# Design review: a nanobody against a bacterial DUF3781 domain-containing protein

Target, a bacterial DUF3781 domain-containing protein or one domain of it: MEHLLKAIIMERLCYTQLVYDRINRKLGLHLSPQEIESFVSDIIKCTDEAHILKKGKNYYISNGTVHIRITINSATYRVITVDKI

Starting nanobody: QVQLQESGGGLVAAGGSLRLSCAASGNLSSFFAVGWYRQAPGKERELVASILIGGSPKYADSVKGRFTISRDNAKNTVYLAMASLKPEDTAVYYCAAMRLRRGIGSLSDPDAYDYWGQGTQVTVSS

A model of the two together, with the target as the first chain:
């Protein structure tokens, strides 16, 4: 079950127009929208499914190697935010 | 402590090809990005190509279509395949690696990279 969750997330992952500026601000980066989508996808691919937590309406995808958590709405698969951890 | 070591530079005729290697002493998967920079005499260092943790590449416009960056995690090595080389590609090529734990600006900002190799010379003759 959980070993298929990343495939579903990667297939359905989507972005709103405003999230790109939020991600750049939160991480101190200056990436284009395309670069942001690539790096978010890369982090999810490199994150063990054991570190994906569903809590409330969201998936929290935590990668301890690069110290980032990605928050995704579990119904729409929209990226909500990222945080340094 | 992480060390980066470039190899594969040399003298090549215009139109030729080279492949640069960047061997890392640490775990390559712990870096957010690994990049190749180049510096010609009298010029500032410029980003040539970078590769993100999951394999996503980025290229400078001047090399797009001619250069390919790739990584081999088993060998802990990043490669830069250079084809259709031009005299303007003559420079010292540096491998650099970036961690996200420190606040940083841009993939194109050399100050964002924590670790640097010693460089390898590429000379393209006309």
């Amino acid at each position: 079950m959980e070993h298929l969750l990343k495939a579903i997330i990667m297939e359905r992952l989507c972005y709103t127009q405003l999230v790109y500026d939020r991600i750049n601000r939160k991480l101190g980066l200056h990436l284009s929208p395309q670069e942001i989508e690539s790096f978010v996808s890369d982090i999810i691919k490199c994150t063990d499914e054991a570190h994906i937590l569903k809590k409330g309406k969201n998936y929290y995808i935590s990668n301890g190697t690069v110290h980032i958590r990605i928050t995704i709405n579990s119904a729409t698969y929209r990226v909500i935010t990222v945080d340094k951890i | 402590q992480v060390q980066l070591q470039e190899s594969g530079g040399g003298l090549v005729a215009a139109g030729g090809s080279l492949r640069l290697s960047c061997a890392a002493s640490g775990n390559l998967s712990s870096f957010f990005a690994v990049g190749w920079y180049r510096q010609a005499p009298g010029k500032e260092r410029e980003l040539v190509a970078s590769i993100l943790i999951g394999g996503s590449p980025k290229y400078a416009d001047s090399v797009k279509g001619r250069f390919t960056i790739s990584r081999d995690n088993a060998k802990n090595t990043v490669y830069l395949a250079m084809a259709s080389l031009k005299p303007e590609d003559t420079a010292v090529y540096y491998c650099a690696a970036m961690r996200l734990r420190r606040g940083i600006g841009s993939l194109s900002d050399p100050d964002a990279y924590d670790y640097w190799g010693q460089g390898t010379q590429v000379t393209v003759s006309s």

The target site comprised helical residues from Arg25 to Leu27 and between Glu35 and Cys46, the Gly28–Leu31 loop, a loop carrying Thr65 and Val66, and strand residues His67, Ile68 and Lys84. Numbering runs sequentially along each chain rather than by an antibody scheme.

All structures and binding outcomes here were computed, with no measurements behind them. Each step applied swaps to the nanobody baseline, the best design up to that point.

## 1. Lys58Arg/Leu107Phe

Versus the starting design, Lys58Arg/Leu107Phe was probably the much stronger binder. The start had no reliable docked position. Now Phe107 in CDR3 rested against target Leu31, Glu35 and Phe39, with a backbone hydrogen bond to Glu35, while Arg58 in CDR2 only grazed Glu35 and Ser38. An aromatic ring plausibly suited that largely nonpolar patch, though the swaps were not separated. This became the baseline.

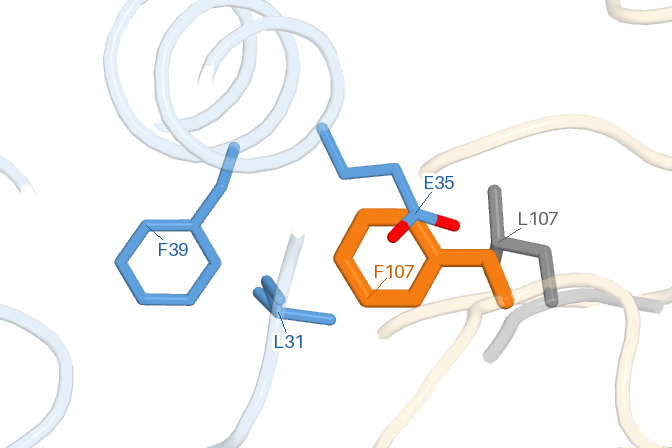
Leu107Phe by target Leu31, Glu35 and Phe39, with the old binder laid onto the new pose, the old side chain gray, the new one orange and the target blue. Throughout, dashed lines are the polar contacts of just the one model drawn; the text counts only contacts that most of the models share.

## 2. Leu52Ser/Gly105Tyr/Ser106Pro

There was reason to expect that Leu52Ser/Gly105Tyr/Ser106Pro made binding much weaker. The variant could not be placed with confidence. In the baseline, Leu52 in CDR2 lay against target Asp42, and in CDR3 Gly105 skimmed His30, Leu31 and Glu35 while Ser106 hydrogen-bonded to Glu35. Serine offers less packing surface than leucine, and proline has neither a hydroxyl nor a backbone NH, so either could have contributed.

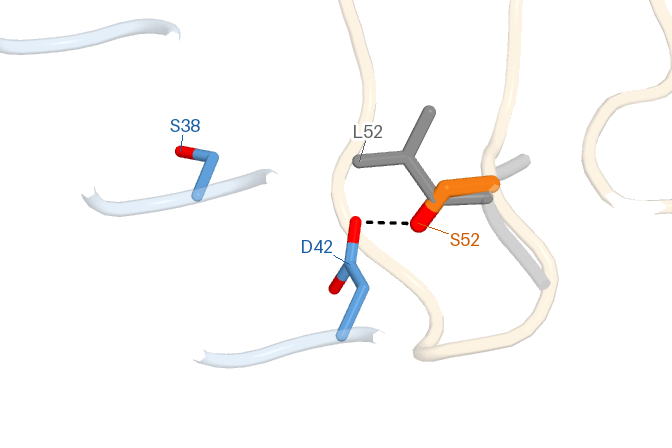
Leu52Ser near target Ser38 and Asp42.

## 3. Leu52Val/Ile53Leu

The Leu52Val/Ile53Leu mutant was predicted to bind far less avidly than the baseline. Both original CDR2 side chains had leaned on target Asp42, with Ile53 also reaching Cys46. The swaps kept the hydrophobic character but changed length or branching, and no dependable pose remained, suggesting that shape mattered here.

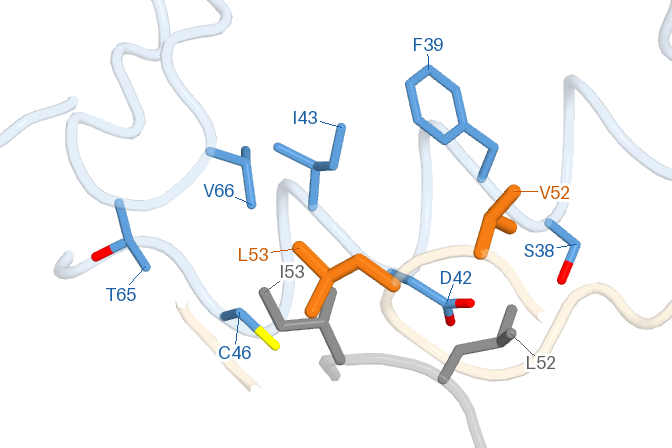
Leu52Val/Ile53Leu among target Ser38, Phe39, Asp42, Ile43 and Cys46.

## 4. Gly54Glu/Arg102His/Gly103Gln

With Gly54Glu/Arg102His/Gly103Gln, predicted binding deteriorated sharply relative to the baseline. The backbone of Gly54 in CDR2 had hydrogen-bonded to target Asp42. In CDR3, Arg102 had packed against Gly28, and Gly103 had paired with it backbone to backbone. The variant found no convincing placement. Glutamate beside Asp42 could have added repulsion, and replacing either glycine could have strained its loop.

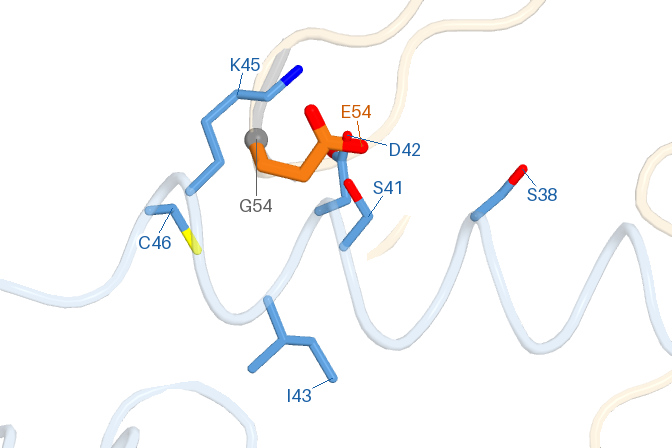
Gly54Glu near target Ser41, Asp42 and Lys45, with the variant laid onto the earlier pose.

## 5. Ile53Pro/Arg58Lys

Judged against the baseline, the Ile53Pro/Arg58Lys variant's modelled hold on the target was much looser. Position 53 moved from target Asp42 and Cys46 to Ile43 and Val66, and Lys58 formed a salt bridge with Glu35, which arginine had only brushed. Binder Phe32 traded Ile43 for Leu29 and Ile68, and Leu52 replaced Leu100 against Phe39.

Binder Ser106 also lost its hydrogen bond to Glu35, perhaps because lysine competed for that carboxylate. The new salt bridge did not rescue the variant.

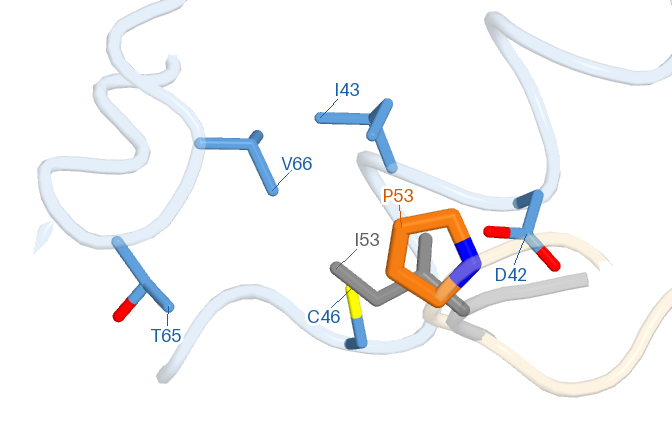
Ile53Pro near target Asp42, Ile43, Cys46 and Val66.

## 6. Ile53Ser/Phe107Leu

Versus the baseline, Ile53Ser/Phe107Leu was probably the far weaker binder. Serine removed the bulk that had met target Asp42 and Cys46, and leucine replaced the ring lying on Leu31, Glu35 and Phe39. Like the starting design, which also carried Leu107, this variant had no trustworthy pose. That fitted a role for Phe107 without isolating it.

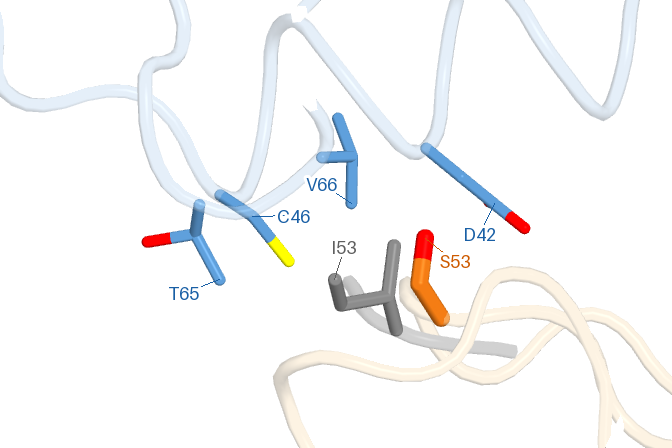
Ile53Ser near target Asp42, Cys46, Thr65 and Val66.

## 7. Gly105Ile/Ser106Arg

Gly105Ile/Ser106Arg was expected to make binding weaker. Ile105 settled against target His30, which glycine had scarcely reached, and Arg106 turned serine's hydrogen bond to Glu35 into a salt bridge. Both looked like gains, so the contacts did not explain the decline.

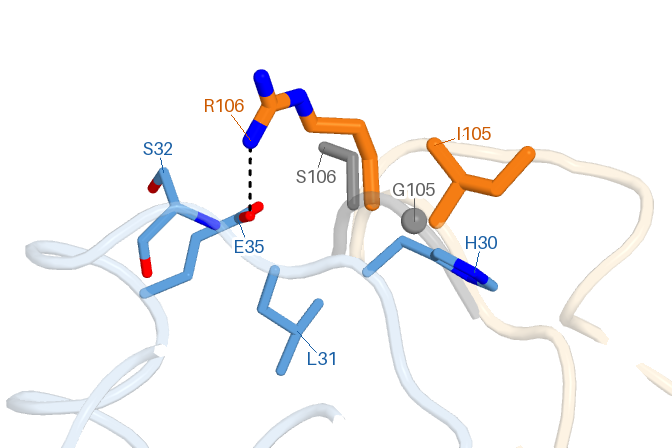
Gly105Ile/Ser106Arg beside target His30, Leu31 and Glu35.

## 8. Phe32Ile/Ile53Tyr/Ile104Leu

The Phe32Ile/Ile53Tyr/Ile104Leu mutant was predicted to bind less avidly than the baseline. In CDR1, Ile32 kept target Phe39 but exchanged Ile43 for Val66. Tyr53 left Asp42, spread over Ile43, Cys46, Asn63, Thr65 and Val66, and hydrogen-bonded to Asn63. In CDR3, Leu104 lay against His30 without the backbone pairing that Ile104 had made.

Elsewhere in the binder, Leu52 shifted from Asp42 to Phe39, Arg58 closed on Glu35, and Leu100 left Leu29 and Phe39 for Leu27. The broader footprint at position 53 may not have repaid the disturbed CDR3 contacts.

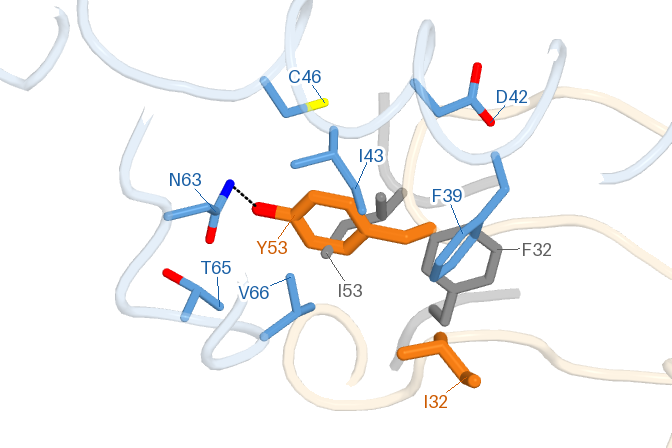
Phe32Ile/Ile53Tyr among target Phe39, Ile43, Cys46, Asn63 and Val66.

## 9. Gly54Val/Ser108Met

For Gly54Val/Ser108Met, computed binding fell far below that of the baseline. No reliable pose emerged. Ser108 in CDR3 had made no lasting target contact, whereas the Gly54 backbone had bonded to target Asp42. Since both glutamate and valine at position 54 had now accompanied a lost pose, a need for glycine's small size or flexibility seemed plausible.

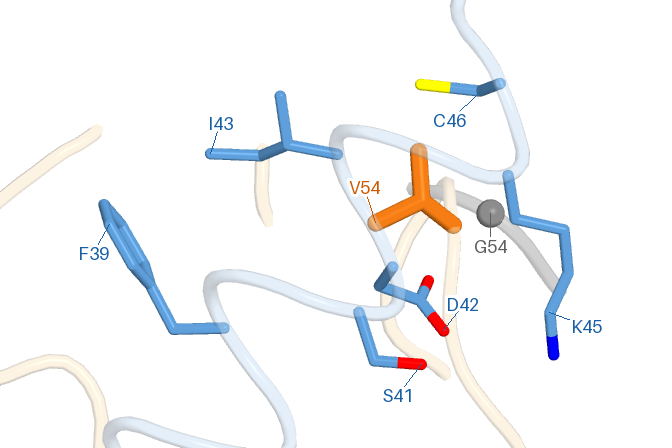
Gly54Val near target Ser41, Asp42 and Lys45, with the variant laid onto the earlier pose.

## 10. Gly55Lys/Ser108Arg

The Gly55Lys/Ser108Arg variant's predicted hold was much looser than the baseline's. Gly55 in CDR2 had also made a backbone hydrogen bond to target Asp42, while Ser108 had no steady partner. Lysine might seem a good match for aspartate, yet the variant could not be docked confidently. The close backbone approach may have left no room for a side chain, although Arg108 could also have been responsible.

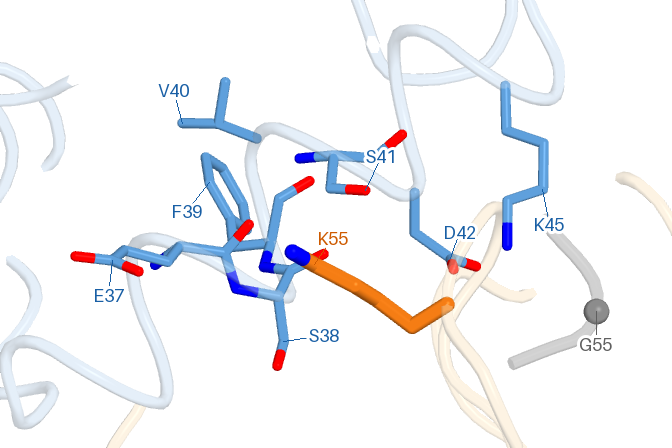
Gly55Lys near target Ser38, Ser41 and Asp42, with the variant laid onto the earlier pose.

## 11. Ile53Pro/Ser56Thr

Versus the baseline, Ile53Pro/Ser56Thr was probably the stronger binder. Pro53 sat against target Val66 instead of Asp42 and Cys46. Thr56, also in CDR2, kept serine's backbone and side-chain hydrogen bonds to Asp42 and added packing there, presumably through its methyl group, while giving up a bond to Lys45. Binder Leu52 again replaced Leu100 against Phe39.

Proline may have stiffened the loop usefully, but it had also appeared in step 5. The opposite outcomes pointed to its partners: Lys58 was costly, Thr56 was helpful, or both. This variant became the baseline.

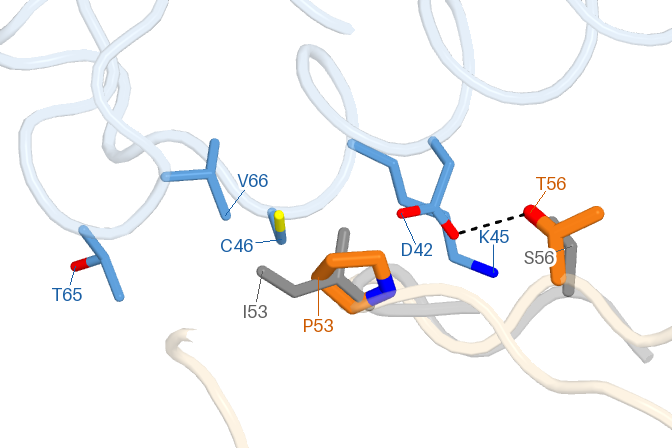
Ile53Pro/Ser56Thr near target Asp42, Lys45, Cys46 and Val66.

## 12. Arg102Lys/Ile104Val

There was reason to expect that Arg102Lys/Ile104Val weakened binding. Arg102 had rested on target Gly28, while Ile104 had covered Leu29 and paired with the His30 backbone. Lys102 only grazed Gly28 and Lys84, and Val104 made just glancing contact with Gly28, Leu29 and His30. The smaller side chains may have seated CDR3 less securely along this loop.

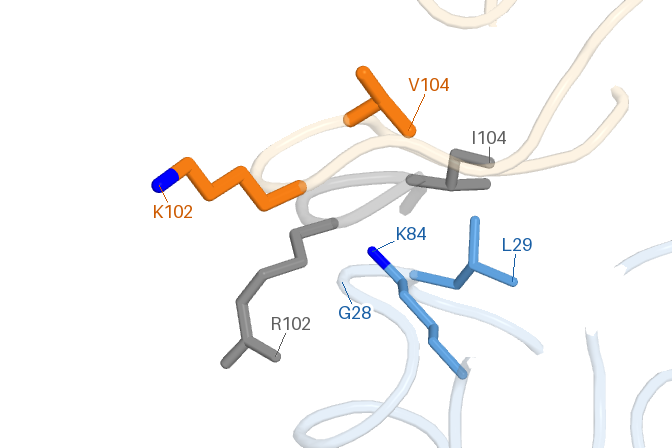
Arg102Lys/Ile104Val by target Gly28, Leu29 and Lys84, with the old binder laid onto the new pose.

## 13. Phe31Leu/Phe32Leu/Gly105Lys

The Phe31Leu/Phe32Leu/Gly105Lys mutant was predicted to bind more avidly than the baseline. In CDR1, Leu31 remained peripheral, brushing target Thr65 as well as Val66, and Leu32 preserved the packing against Phe39. Lys105 lay against His30, which glycine had only skimmed. Binder Leu100 regained Phe39 as Leu52 left it, but lost Ile68, and Arg102 came close to the similarly charged Lys84.

Smaller CDR1 side chains may have let the loops fit better around Phe39. Ile105 had also reached His30 in step 7, so that contact was no guarantee of improvement, and no single swap could be credited. All three were carried into the new baseline.

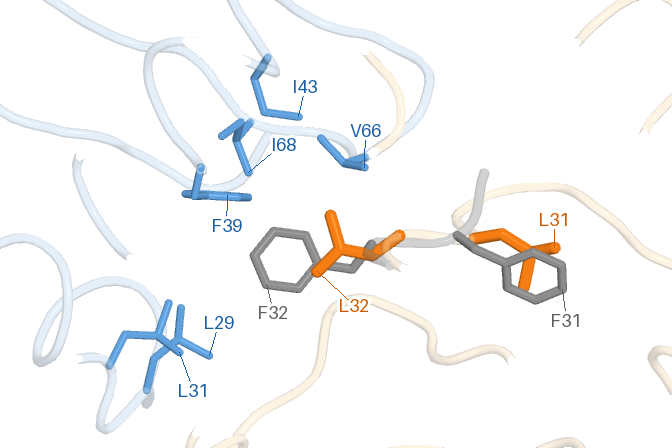
Phe31Leu/Phe32Leu near target Leu29, Phe39, Ile43 and Val66.

## 14. Arg58Ile/Leu100Gly

With Arg58Ile/Leu100Gly, predicted binding deteriorated greatly relative to the baseline. The variant had no credible pose. Leu100 in CDR3 had bridged target Leu29 and Phe39, and glycine would have left that hydrophobic surface uncovered. Arg58 had made only light contact with Glu35, but its replacement had also accompanied a large decline in step 5, so either swap could have mattered.

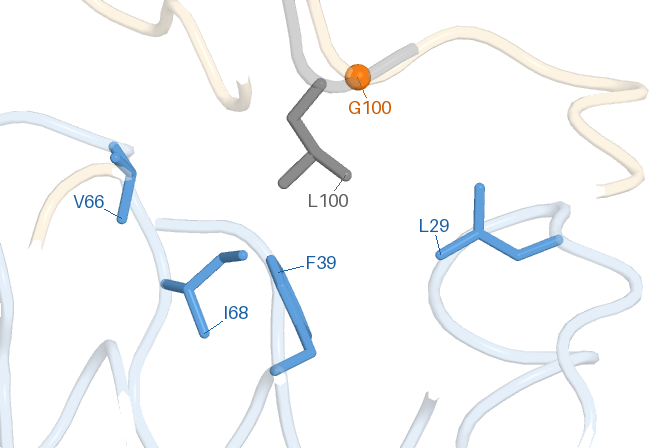
Leu100Gly near target Leu29, Phe39, Val66 and Ile68.

## 15. Gly103Arg/Ser108Arg

Judged against the baseline, the Gly103Arg/Ser108Arg variant's computed hold was far looser. Arg103 retained the backbone pairing with target Gly28. Arg108 lost serine's faint touch on Glu35, and binder Leu100 came off Phe39. These modest changes hardly explained so large a drop, though crowding more positive charge into an already basic CDR3 may have contributed.

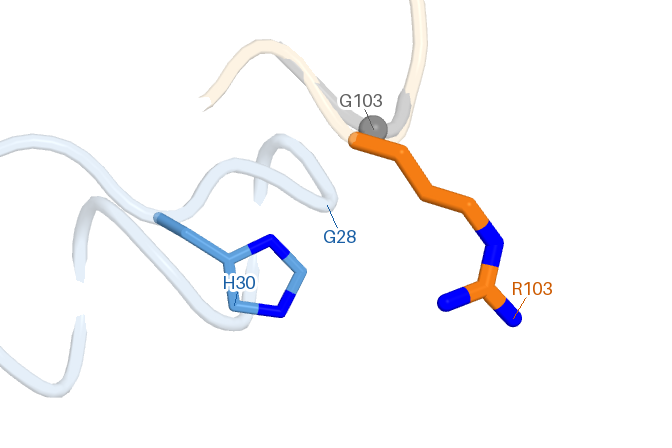
Gly103Arg beside target Gly28 and His30.

## 16. Gly55His/Ser106Pro

Versus the baseline, Gly55His/Ser106Pro was probably the much weaker binder. The swaps struck both acidic contact points, where the Gly55 backbone had bonded to target Asp42 and Ser106 to Glu35. The variant could not be reliably positioned, echoing the earlier results with Lys55 and Pro106. Added bulk in CDR2 and a lost donor in CDR3 were both plausible causes.

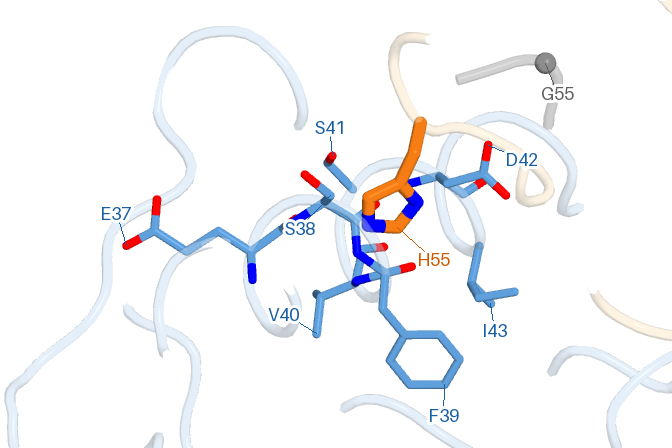
Gly55His near target Ser38, Ser41 and Asp42, with the variant laid onto the earlier pose.

## 17. Arg102Tyr/Ile104Val

Arg102Tyr/Ile104Val was expected to make binding weaker. Tyr102 kept the packing on target Gly28 and removed the like-charge approach to Lys84. This time Val104 retained both the Leu29 contact and the His30 backbone bond, so the contacts gave no clear reason for the loss. Valine was shared with step 12, hinting that isoleucine's extra carbon mattered, but both variants also lacked Arg102.

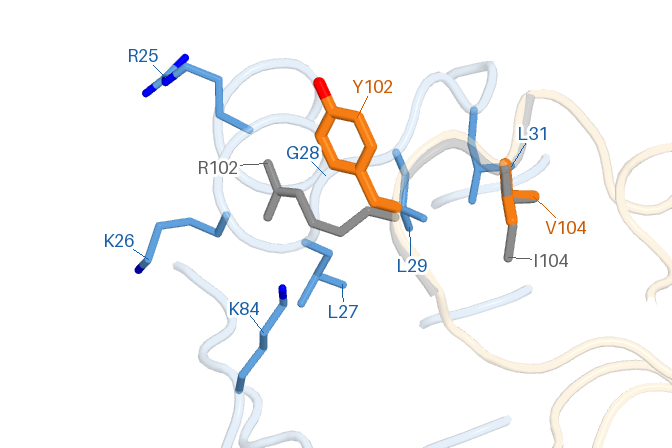
Arg102Tyr/Ile104Val near target Gly28, Leu29 and Lys84.

## The final design and what the target favors

The best design came from step 13 and carried Phe31Leu/Phe32Leu/Ile53Pro/Ser56Thr/Lys58Arg/Gly105Lys/Leu107Phe. It had a confidently modelled interface and was predicted to bind far more strongly than the start.

Final nanobody: QVQLQESGGGLVAAGGSLRLSCAASGNLSSLLAVGWYRQAPGKERELVASILPGGTPRYADSVKGRFTISRDNAKNTVYLAMASLKPEDTAVYYCAAMRLRRGIKSFSDPDAYDYWGQGTQVTVSS

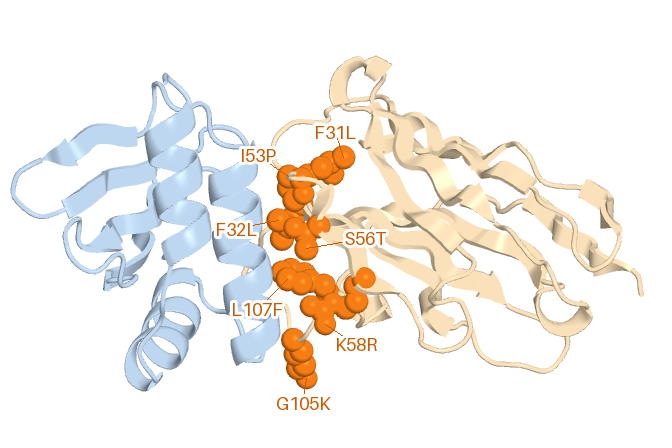
The final complex, with the target pale blue, the binder pale orange and side chains that differ from the start as orange spheres.

The predictions favored hydrophobic cover for target Leu29, Leu31 and Phe39, supplied by leucines at binder positions 32 and 100, isoleucine at 104 and an aromatic ring at 107. Along the target's Gly28–His30 stretch, they favored backbone pairing through Gly103 and Ile104, flanked by the long side chains of Arg102 and Lys105. Binder Ser30 added a backbone bond to target Thr65.

At the target's acidic residues, the favored partners were compact and neutral. Asp42 took hydrogen bonds from the Gly54–Gly55–Thr56 backbone and the threonine hydroxyl, with Leu52 packed alongside, and Glu35 took them from Ser106 and the Phe107 backbone. Pro53 was favored in the company of Thr56 and Arg58.

The predictions argued against replacing binder glycines 54, 55 and 103, shrinking residues 52, 100, 104 or 107, putting proline at 106 or bulk at 108, and giving up Arg58 or Arg102. Both variants that gained a salt bridge to target Glu35 also fared worse. Because every swap came with others, these preferences rest on combinations rather than on any residue tested alone.